The surface covered by this 91-residue minibinder consisted of a helix face, a glycine-containing loop and a short stretch of strand on the probable cyclic pyranopterin monophosphate synthase from Methanopyri. The helix displayed valine, isoleucine and leucine side chains, with a glutamate at one end and lysines at the other.

Target sequence: MTAGGRRMSMVDVTGKKEEIRIAEASGFLRLTEDGVNAVKSGESHPQGKGDPIEVAKVAAILAVKKTPELVPHCHPIKITGVDVDVEVLEDGVKMSVRVKSEGKTGVEMDALTGLVVGLVTLWDMVKYAEKDEEGQYPHTRIENVRVVEKIIKEKE

Starting binder: MSNEELIREIERAYERRDHERAAELLKELYAALAEARSYLPELAGQYDYVLEKIEAFLREDDPDGSFDAFDEVDLPAAAGLLRIYDSALRQ

Predicted structure:
């Protein structure tokens, strides 16, 4: 017979208390008119680097997935969706990153990480249009970075 | 078949737990991404990230049909990387 007392069923927490977690982060890349036009160049980007918006979206998605490697408090979790929305305005670009997961920890840091990397990537794609004669970026800013939504739903 | 159709077919194979079909289609996706990678060396790191996940699935797939590694294959990123390639070809 097996040793008694230690065979009692530990609570199987797999699937229990796991929750559907959604977070959205938003931010803004302030650009000059030339920078906005560079973003709009799309498929005909002058340097042959591809569509700036598509490159930024891919970068955001990958950064969300790499967040446990970059933000030490963030543990590996099952990301079930990443949506990146980009809106081009007269004075810049608004980006939002929405992350959906199943797990026990929030994903707002994953969403923020994806957002910041996405905005930095977009800046990199259009920096040729933003530099002054000294190689500085006098008008380019990442602004209004915030968590705009967190939702936690019990998984049924 | 188009790259968008390829992605959809991979998703269908996953939904049906059709491991052999998913592996076949992922080999096609791998080849398309590798071609794109060679054309866009500035994005090699991004392509490599997705390519490595596909390799892990194909290398560590369980003959009994495990899909454990599939969740790491980032199909949305793959689709985006192929759209970037298609855009670059049309310049």
């Amino acid at each position: 017979m097996t040793a008694g007392g230690r065979r009692m069923s530990m609570v199987d927490v797999t699937g229990k208390k796991e929750e559907i977690r959604i977070a959205e982060a938003s931010g803004f890349l302030r650009l000059t008119e030339d920078g906005v036009n560079a973003v709009k160049s799309g498929e005909s980007h002058p340097q042959g680097k591809g569509d700036p918006i598509e490159v930024a979206k891919v970068a955001a998605i990958l950064a969300v997935k790499k967040t446990p490697e970059l933000v030490p408090h963030c543990h590996p979790i099952k990301i079930t969706g990443v949506d990146v929305d980009v809106e081009v305005l007269e004075d810049g670009v608004k980006m939002s990153v929405r992350v959906k997961s199943e797990g026990k920890t929030g994903v707002e840091m994953d969403a923020l990480t994806g957002l910041v990397v996405g905005l930095v990537t977009l800046w990199d794609m259009v920096k040729y249009a933003e530099k002054d004669e000294e190689g500085q970026y006098p008008h380019t800013r990442i602004e209004n970075v915030r968590v705009v939504e967190k939702i936690i739903k019990e998984k049924e | 078949m188009s790259n968008e159709e390829l992605i959809r077919e991979i998703e269908r194979a996953y939904e049906r737990r059709d491991h052999e079909r998913a592996a076949e289609l992922l080999k096609e996706l791998y080849a398309a991404l590798a071609e794109a990678r060679s054309y866009l060396p500035e994005l090699a790191g991004q392509y490599d990230y997705v390519l490595e996940k596909i390799e892990a699935f194909l290398r560590e797939d369980d003959p009994d049909g495990s899909f454990d590694a599939f969740d790491e294959v980032d199909l949305p990123a793959a689709a985006g990387l192929l759209r970037i390639y298609d855009s670059a070809l049309r310049q």

All structures and outcomes here reflect how a prediction model saw the interface, and none was measured in a lab. Each trial was made from, and compared with, the best design up to that point, called the parent sequence.

## Trial 1: Tyr49 and Gln91

With arginine in place of Tyr49 in helix 3 and methionine in place of the C-terminal Gln91, the binder ranked lower than the starting design. Neither version could be placed reliably on the target, so no contacts explained the drop. Both substitutions were discarded.

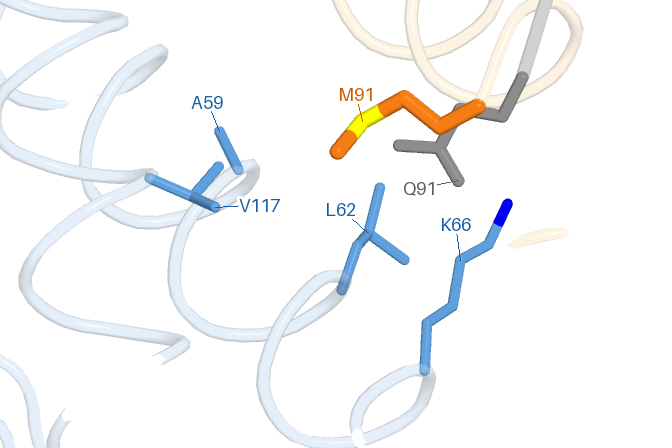
Methionine (orange) in place of Gln91 (gray), with target Ala59, Leu62, Lys66 and Val117 in blue and the old binder overlaid on the new pose. These views use one predicted model apiece and draw its polar contacts as dashes; a bond that most other predictions lack is treated as absent in the text.

## Trial 2: Glu42

Asparagine in place of Glu42, in a binder loop, was computed to be unfavorable. It removed a negative charge and shortened the side chain, but the binding mode was uncertain before and after, leaving the cause unknown.

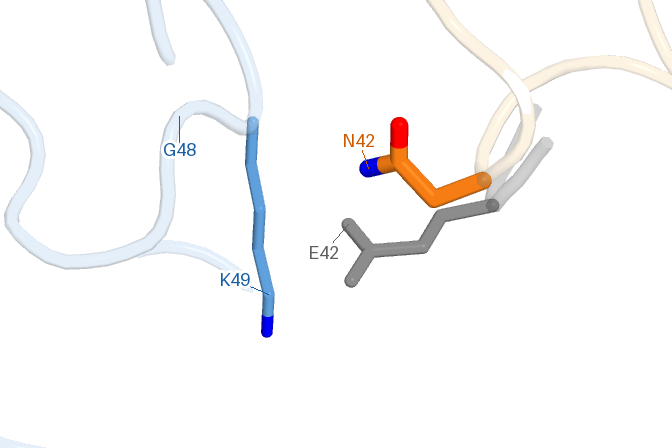
Asparagine in place of Glu42, with target Gly48 and Lys49.

## Trial 3: Glu42

Aspartate in place of the binder's Glu42 left the ranking about level. Set beside the asparagine result, this hinted that charge mattered more than length here, although there was still no dependable pose to support that reading. Glutamate stayed.

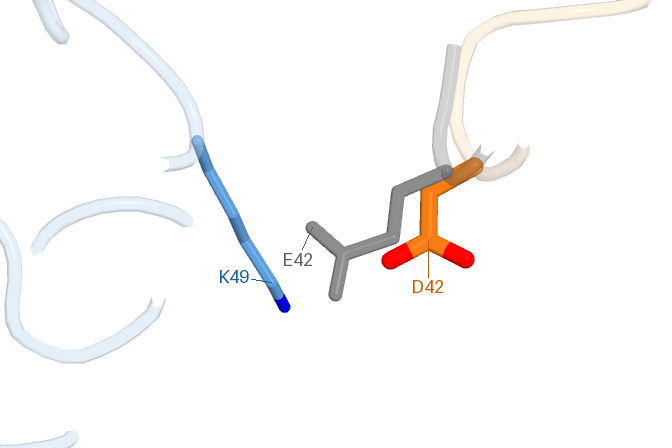
Aspartate in place of Glu42, with target Lys49.

## Trial 4: Leu40 and Gln91

The binder received asparagine in place of loop residue Leu40 and arginine in place of Gln91, and the modelled interaction got weaker. Its position on the target remained unresolved, and neither substitution could be blamed individually.

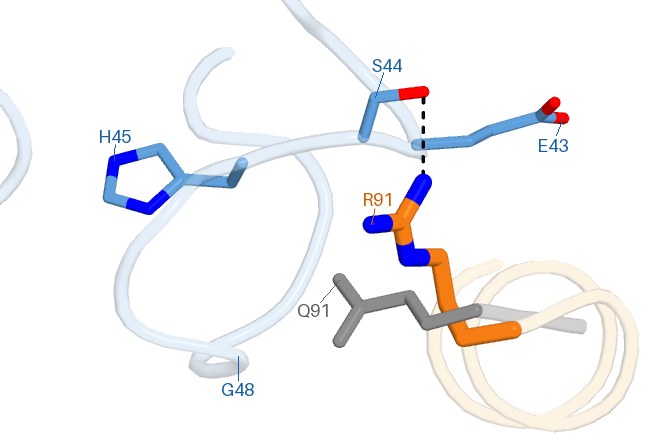
Arginine in place of Gln91, with target Glu43, Ser44, His45 and Gly48.

## Trial 5: Leu40 and Ile84

Threonine in place of Leu40, together with tyrosine in place of Ile84 in binder helix 5, ranked lower. Both exchanged an aliphatic side chain for one bearing a hydroxyl, but the predicted complexes were too uncertain to show whether that mattered.

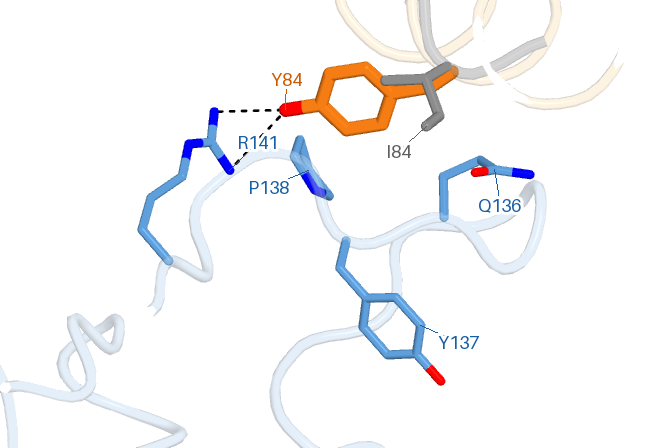
Tyrosine in place of Ile84, with target Gln136, Tyr137, Pro138 and Arg141 and the old binder overlaid on the new pose.

## Trial 6: Arg83

Leucine in place of Arg83 weakened the modelled interaction. A charged position on binder helix 5 became hydrophobic, again with no trustworthy contacts to interpret. The starting design remained the parent sequence.

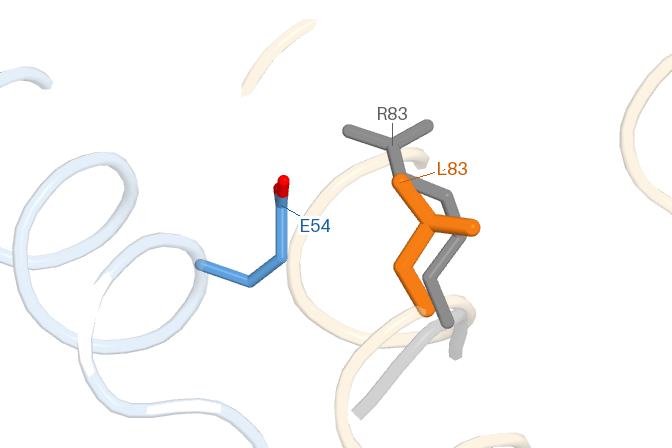
Leucine in place of Arg83, with target Glu54.

## Trial 7: Pro76

With glutamine in place of Pro76, in binder helix 5, the design ranked far higher. The proline version had no well-defined position on the target, whereas this one did: Gln76 lay against target Ile61 and hydrogen-bonded to the backbone of target Val82.

Proline lacks the backbone NH that a helix uses for hydrogen bonding, and its side chain has no polar group to offer a neighbouring strand. Glutamine may therefore have both regularized the helix and anchored it to the target, though the two effects could not be separated. This became the parent sequence.

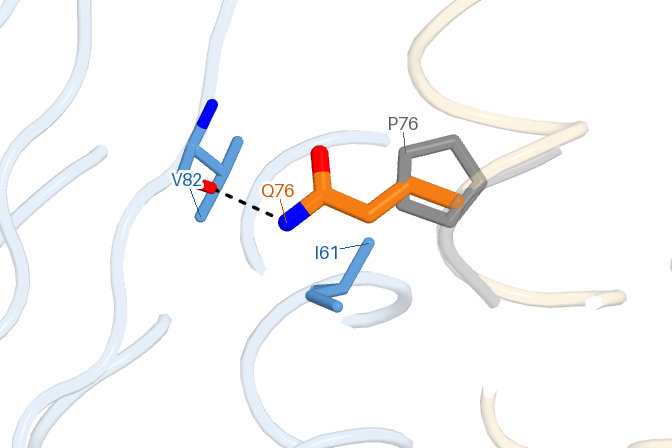
Glutamine in place of Pro76, with target Ile61 and Val82.

## Trial 8: Gln91

Arginine in place of the binder's Gln91 was computed to be roughly neutral. Glutamine had rested against target Glu43, while arginine only grazed it. The opposite charges formed no salt bridge, perhaps because a chain end is too mobile to hold one, and Gln91 was retained.

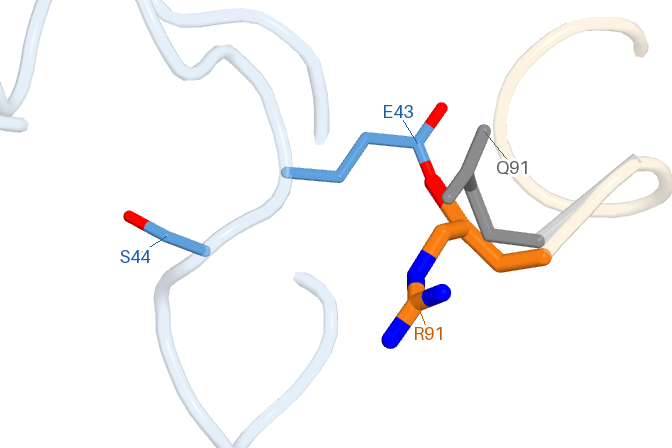
Arginine in place of Gln91, with target Glu43 and Ser44.

## Trial 9: Lys27 and Leu89

Putting arginine in place of Lys27 in binder helix 2 and alanine in place of Leu89 in helix 5 hardly moved the ranking. Neither position touched the target consistently before or after, which probably explained the indifference. Neither substitution was kept.

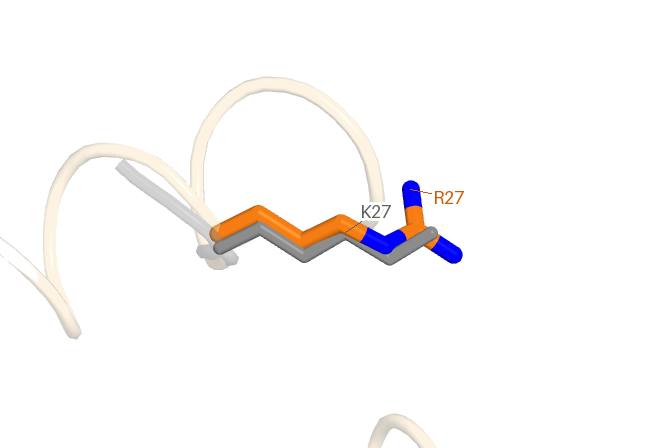
Arginine in place of Lys27, with no target residue near enough to draw.

## Trial 10: Leu43 and Arg90

With isoleucine in place of loop residue Leu43 and lysine in place of Arg90 in helix 5, the modelled interaction stayed about as strong. Isoleucine sat against target Val55, as leucine had, but Lys90 lost the salt bridge that arginine had made with target Glu43.

Elsewhere, binder Leu40 and Glu42 gained contact with target Gly48, and binder Gln46 hydrogen-bonded to the backbone of target Val55. The gains may have offset the loss, or the salt bridge may have been worth little. The parent sequence was unchanged.

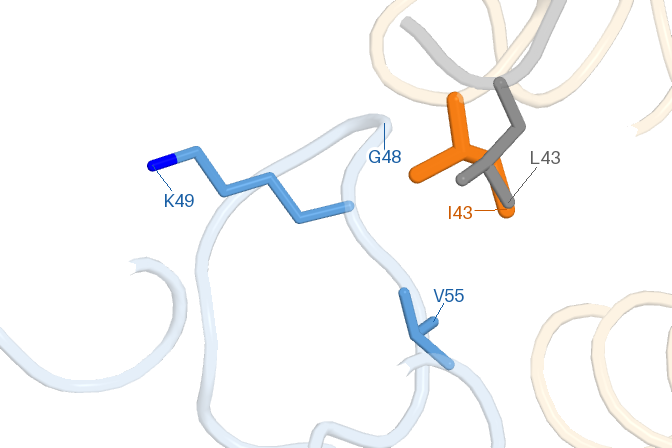
Isoleucine in place of Leu43, with target Gly48, Lys49 and Val55.

## Trial 11: Arg12 and His19

Glutamate in place of Arg12 in helix 1 and asparagine in place of His19 in helix 2 ranked about even with the parent sequence. The binder became more negative, but at positions with no lasting target contact in either version. The pair was not carried forward.

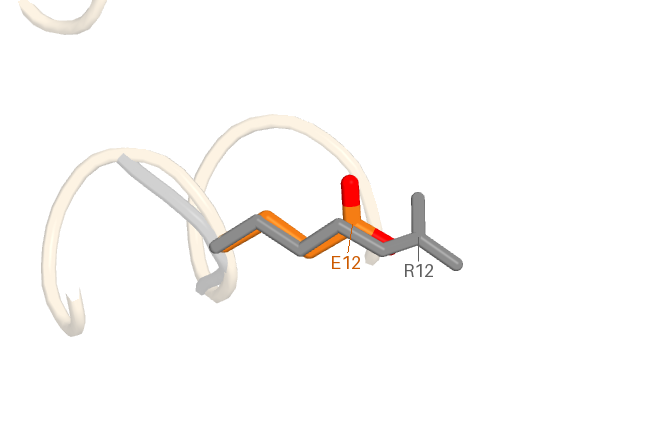
Glutamate in place of Arg12, with no target residue within drawing range.

## Trial 12: Val73

Asparagine in place of Val73, in binder helix 5, was computed to be strongly unfavorable. Valine had nestled among target Lys65, Ile79, Thr80 and Gly81, where the helix met the strand. Asparagine kept the packing against Gly81 only, and hydrogen-bonded to the backbone of target Ile79 and Val82. Binder Gln91 also gained a hydrogen bond to the backbone of target Glu43.

An amide must give up its bonds to water on entering an interface, so the new hydrogen bonds probably brought too little net gain to replace the lost nonpolar packing. Valine stayed.

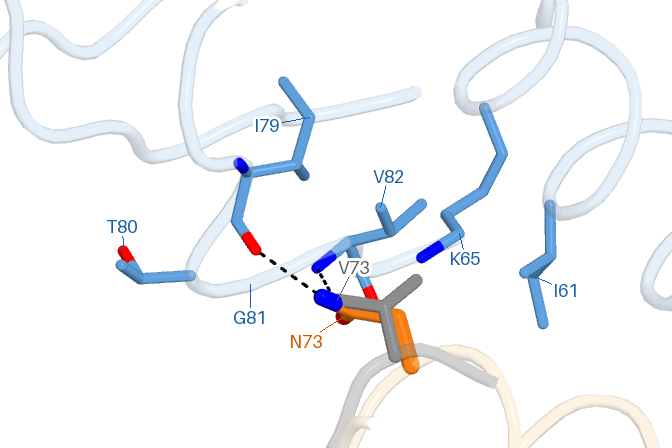
Asparagine in place of Val73, with target Ile61, Lys65, Ile79, Thr80, Gly81 and Val82.

## Trial 13: Asp68 and Ser87

The binder received glutamate in place of Asp68 in helix 4 and lysine in place of Ser87 in helix 5, and the modelled interaction got stronger. Serine had touched target Glu43, whereas the longer, positive lysine lay along target Glu54 and formed a salt bridge with it. Glu68 lost aspartate's glancing contact with target Lys78, and binder Gln76 no longer leaned on target Ile61.

The new salt bridge was a plausible explanation, but neither substitution was tested alone, so the credit belonged to the pair. Both entered the parent sequence.

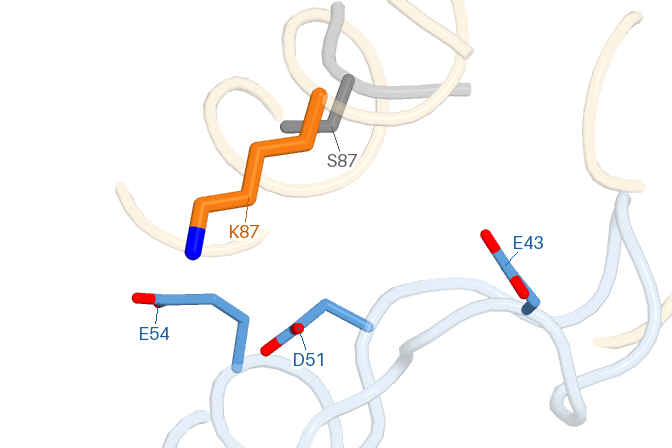
Lysine in place of Ser87, with target Glu43, Asp51 and Glu54.

## Trial 14: Asp64 and Ser66

Glutamate in place of Asp64 and alanine in place of Ser66, both in binder helix 4, were computed to make little difference. The new residues generally suit helices better than the old ones, but neither position engaged the target in either design. They were not adopted.

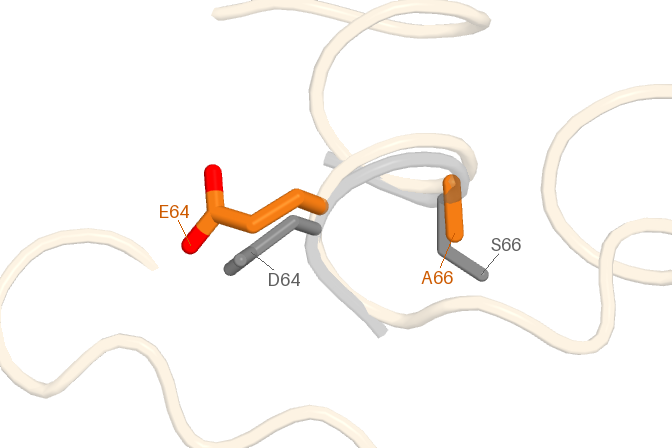
Glutamate in place of Asp64 and alanine in place of Ser66, with no target residue near enough to show.

## Trial 15: Ala34 and Leu51

With leucine in place of Ala34 in binder helix 2 and isoleucine in place of Leu51 in helix 3, the ranking held roughly steady. These changes in hydrophobic size and shape involved no persistent target contact and were apparently tolerated. The parent sequence stood.

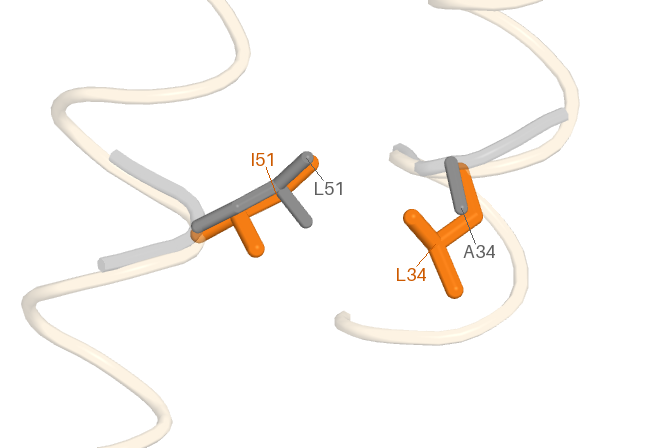
Leucine in place of Ala34 and isoleucine in place of Leu51, with no target residue close enough to include.

## Trial 16: Glu42

Asparagine in place of the binder's Glu42, now in the current parent sequence, left the modelled interaction essentially unchanged. Both side chains lay against target Lys49, and asparagine added a hydrogen bond to its backbone without evident benefit. The same substitution had ranked lower in trial 2, so its effect seemed to depend on the rest of the binder. Glutamate was retained.

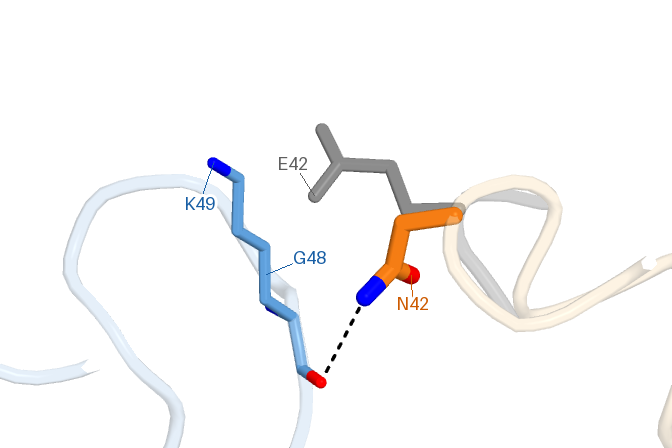
Asparagine in place of Glu42, shown with target Gly48 and Lys49.

## Trial 17: Glu4

Arginine in place of Glu4, in binder helix 1, ranked about the same. Neither residue made a stable contact with the target, so the charge reversal was probably too remote to matter. It was not kept.

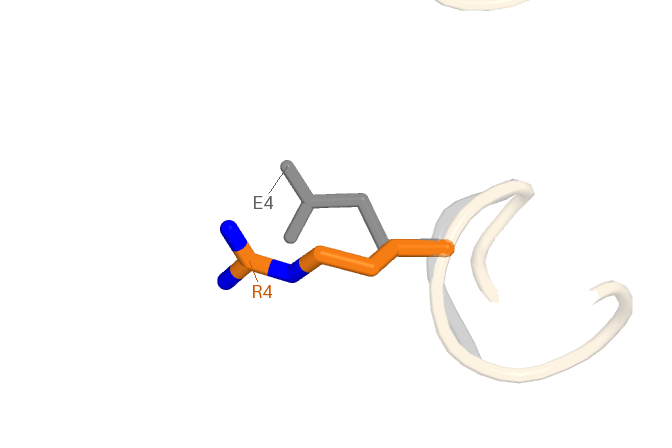
Arginine in place of Glu4, with no target residue close enough to appear.

## Trial 18: Gly80

Tryptophan in place of Gly80, in binder helix 5, made the modelled interaction much weaker. Glycine had only brushed target Val58. Tryptophan pressed against target Glu54, Lys57, Val58 and Ile61, while binder Gln46 gained contact with target Val58 and binder Gln76 regained it with target Ile61.

The added contacts did not explain the drop. A reasonable inference was that glycine let the binder and target helices approach closely, and that the bulky indole disturbed their fit. Glycine stayed.

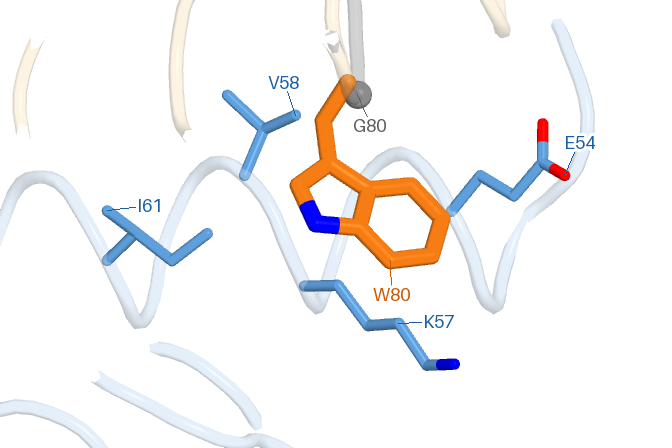
Tryptophan in place of Gly80, with target Glu54, Lys57, Val58 and Ile61.

## The final design

The best design came from trial 13 and ranked far higher than the start, with a confidently predicted interface. It carried glutamate in place of Asp68, glutamine in place of Pro76 and lysine in place of Ser87.

Final binder: MSNEELIREIERAYERRDHERAAELLKELYAALAEARSYLPELAGQYDYVLEKIEAFLREDDPDGSFEAFDEVDLQAAAGLLRIYDKALRQ

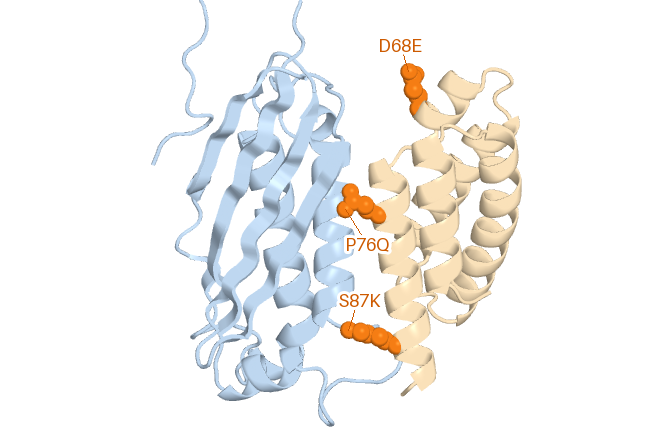
The whole final complex, with the target pale blue, the binder pale orange and the side chains that differ from the start as orange spheres.

## What this target wanted

The predictions favored a binder with helix 5 fitted closely against the target's helix and strand. That meant a compact hydrophobic residue at binder position 73, where valine contacted target Lys65 and Ile79 through Val82. It also meant glutamine rather than proline at 76, reaching the backbone of target Val82, and very little bulk at 80.

Further packing came from binder Leu43 on target Val55, Leu81 on target Val58, Ile84 on target Glu54 and Val55, Gln46 on target Leu62, Tyr49 on target Leu62 and Lys66, and Glu42 on target Lys49. Most of these were never varied alone, so their individual worth remained uncertain.

Around that patch, the predictions favored complementary charges. Binder Arg83 and Lys87 formed salt bridges with target Glu54, consistent with the earlier drop for leucine at 83, and binder Asp71 and Asp74 paired with target Lys65. Binder Arg17 sat near the like-charged target Lys78, a possible liability that went untested.

The choices to avoid, by these predictions, were a polar amide at 73, proline at 76 and a large aromatic at 80. Extra hydrogen bonds or contacts did not by themselves raise the ranking, and substitutions confined to positions off the interface made little computed difference.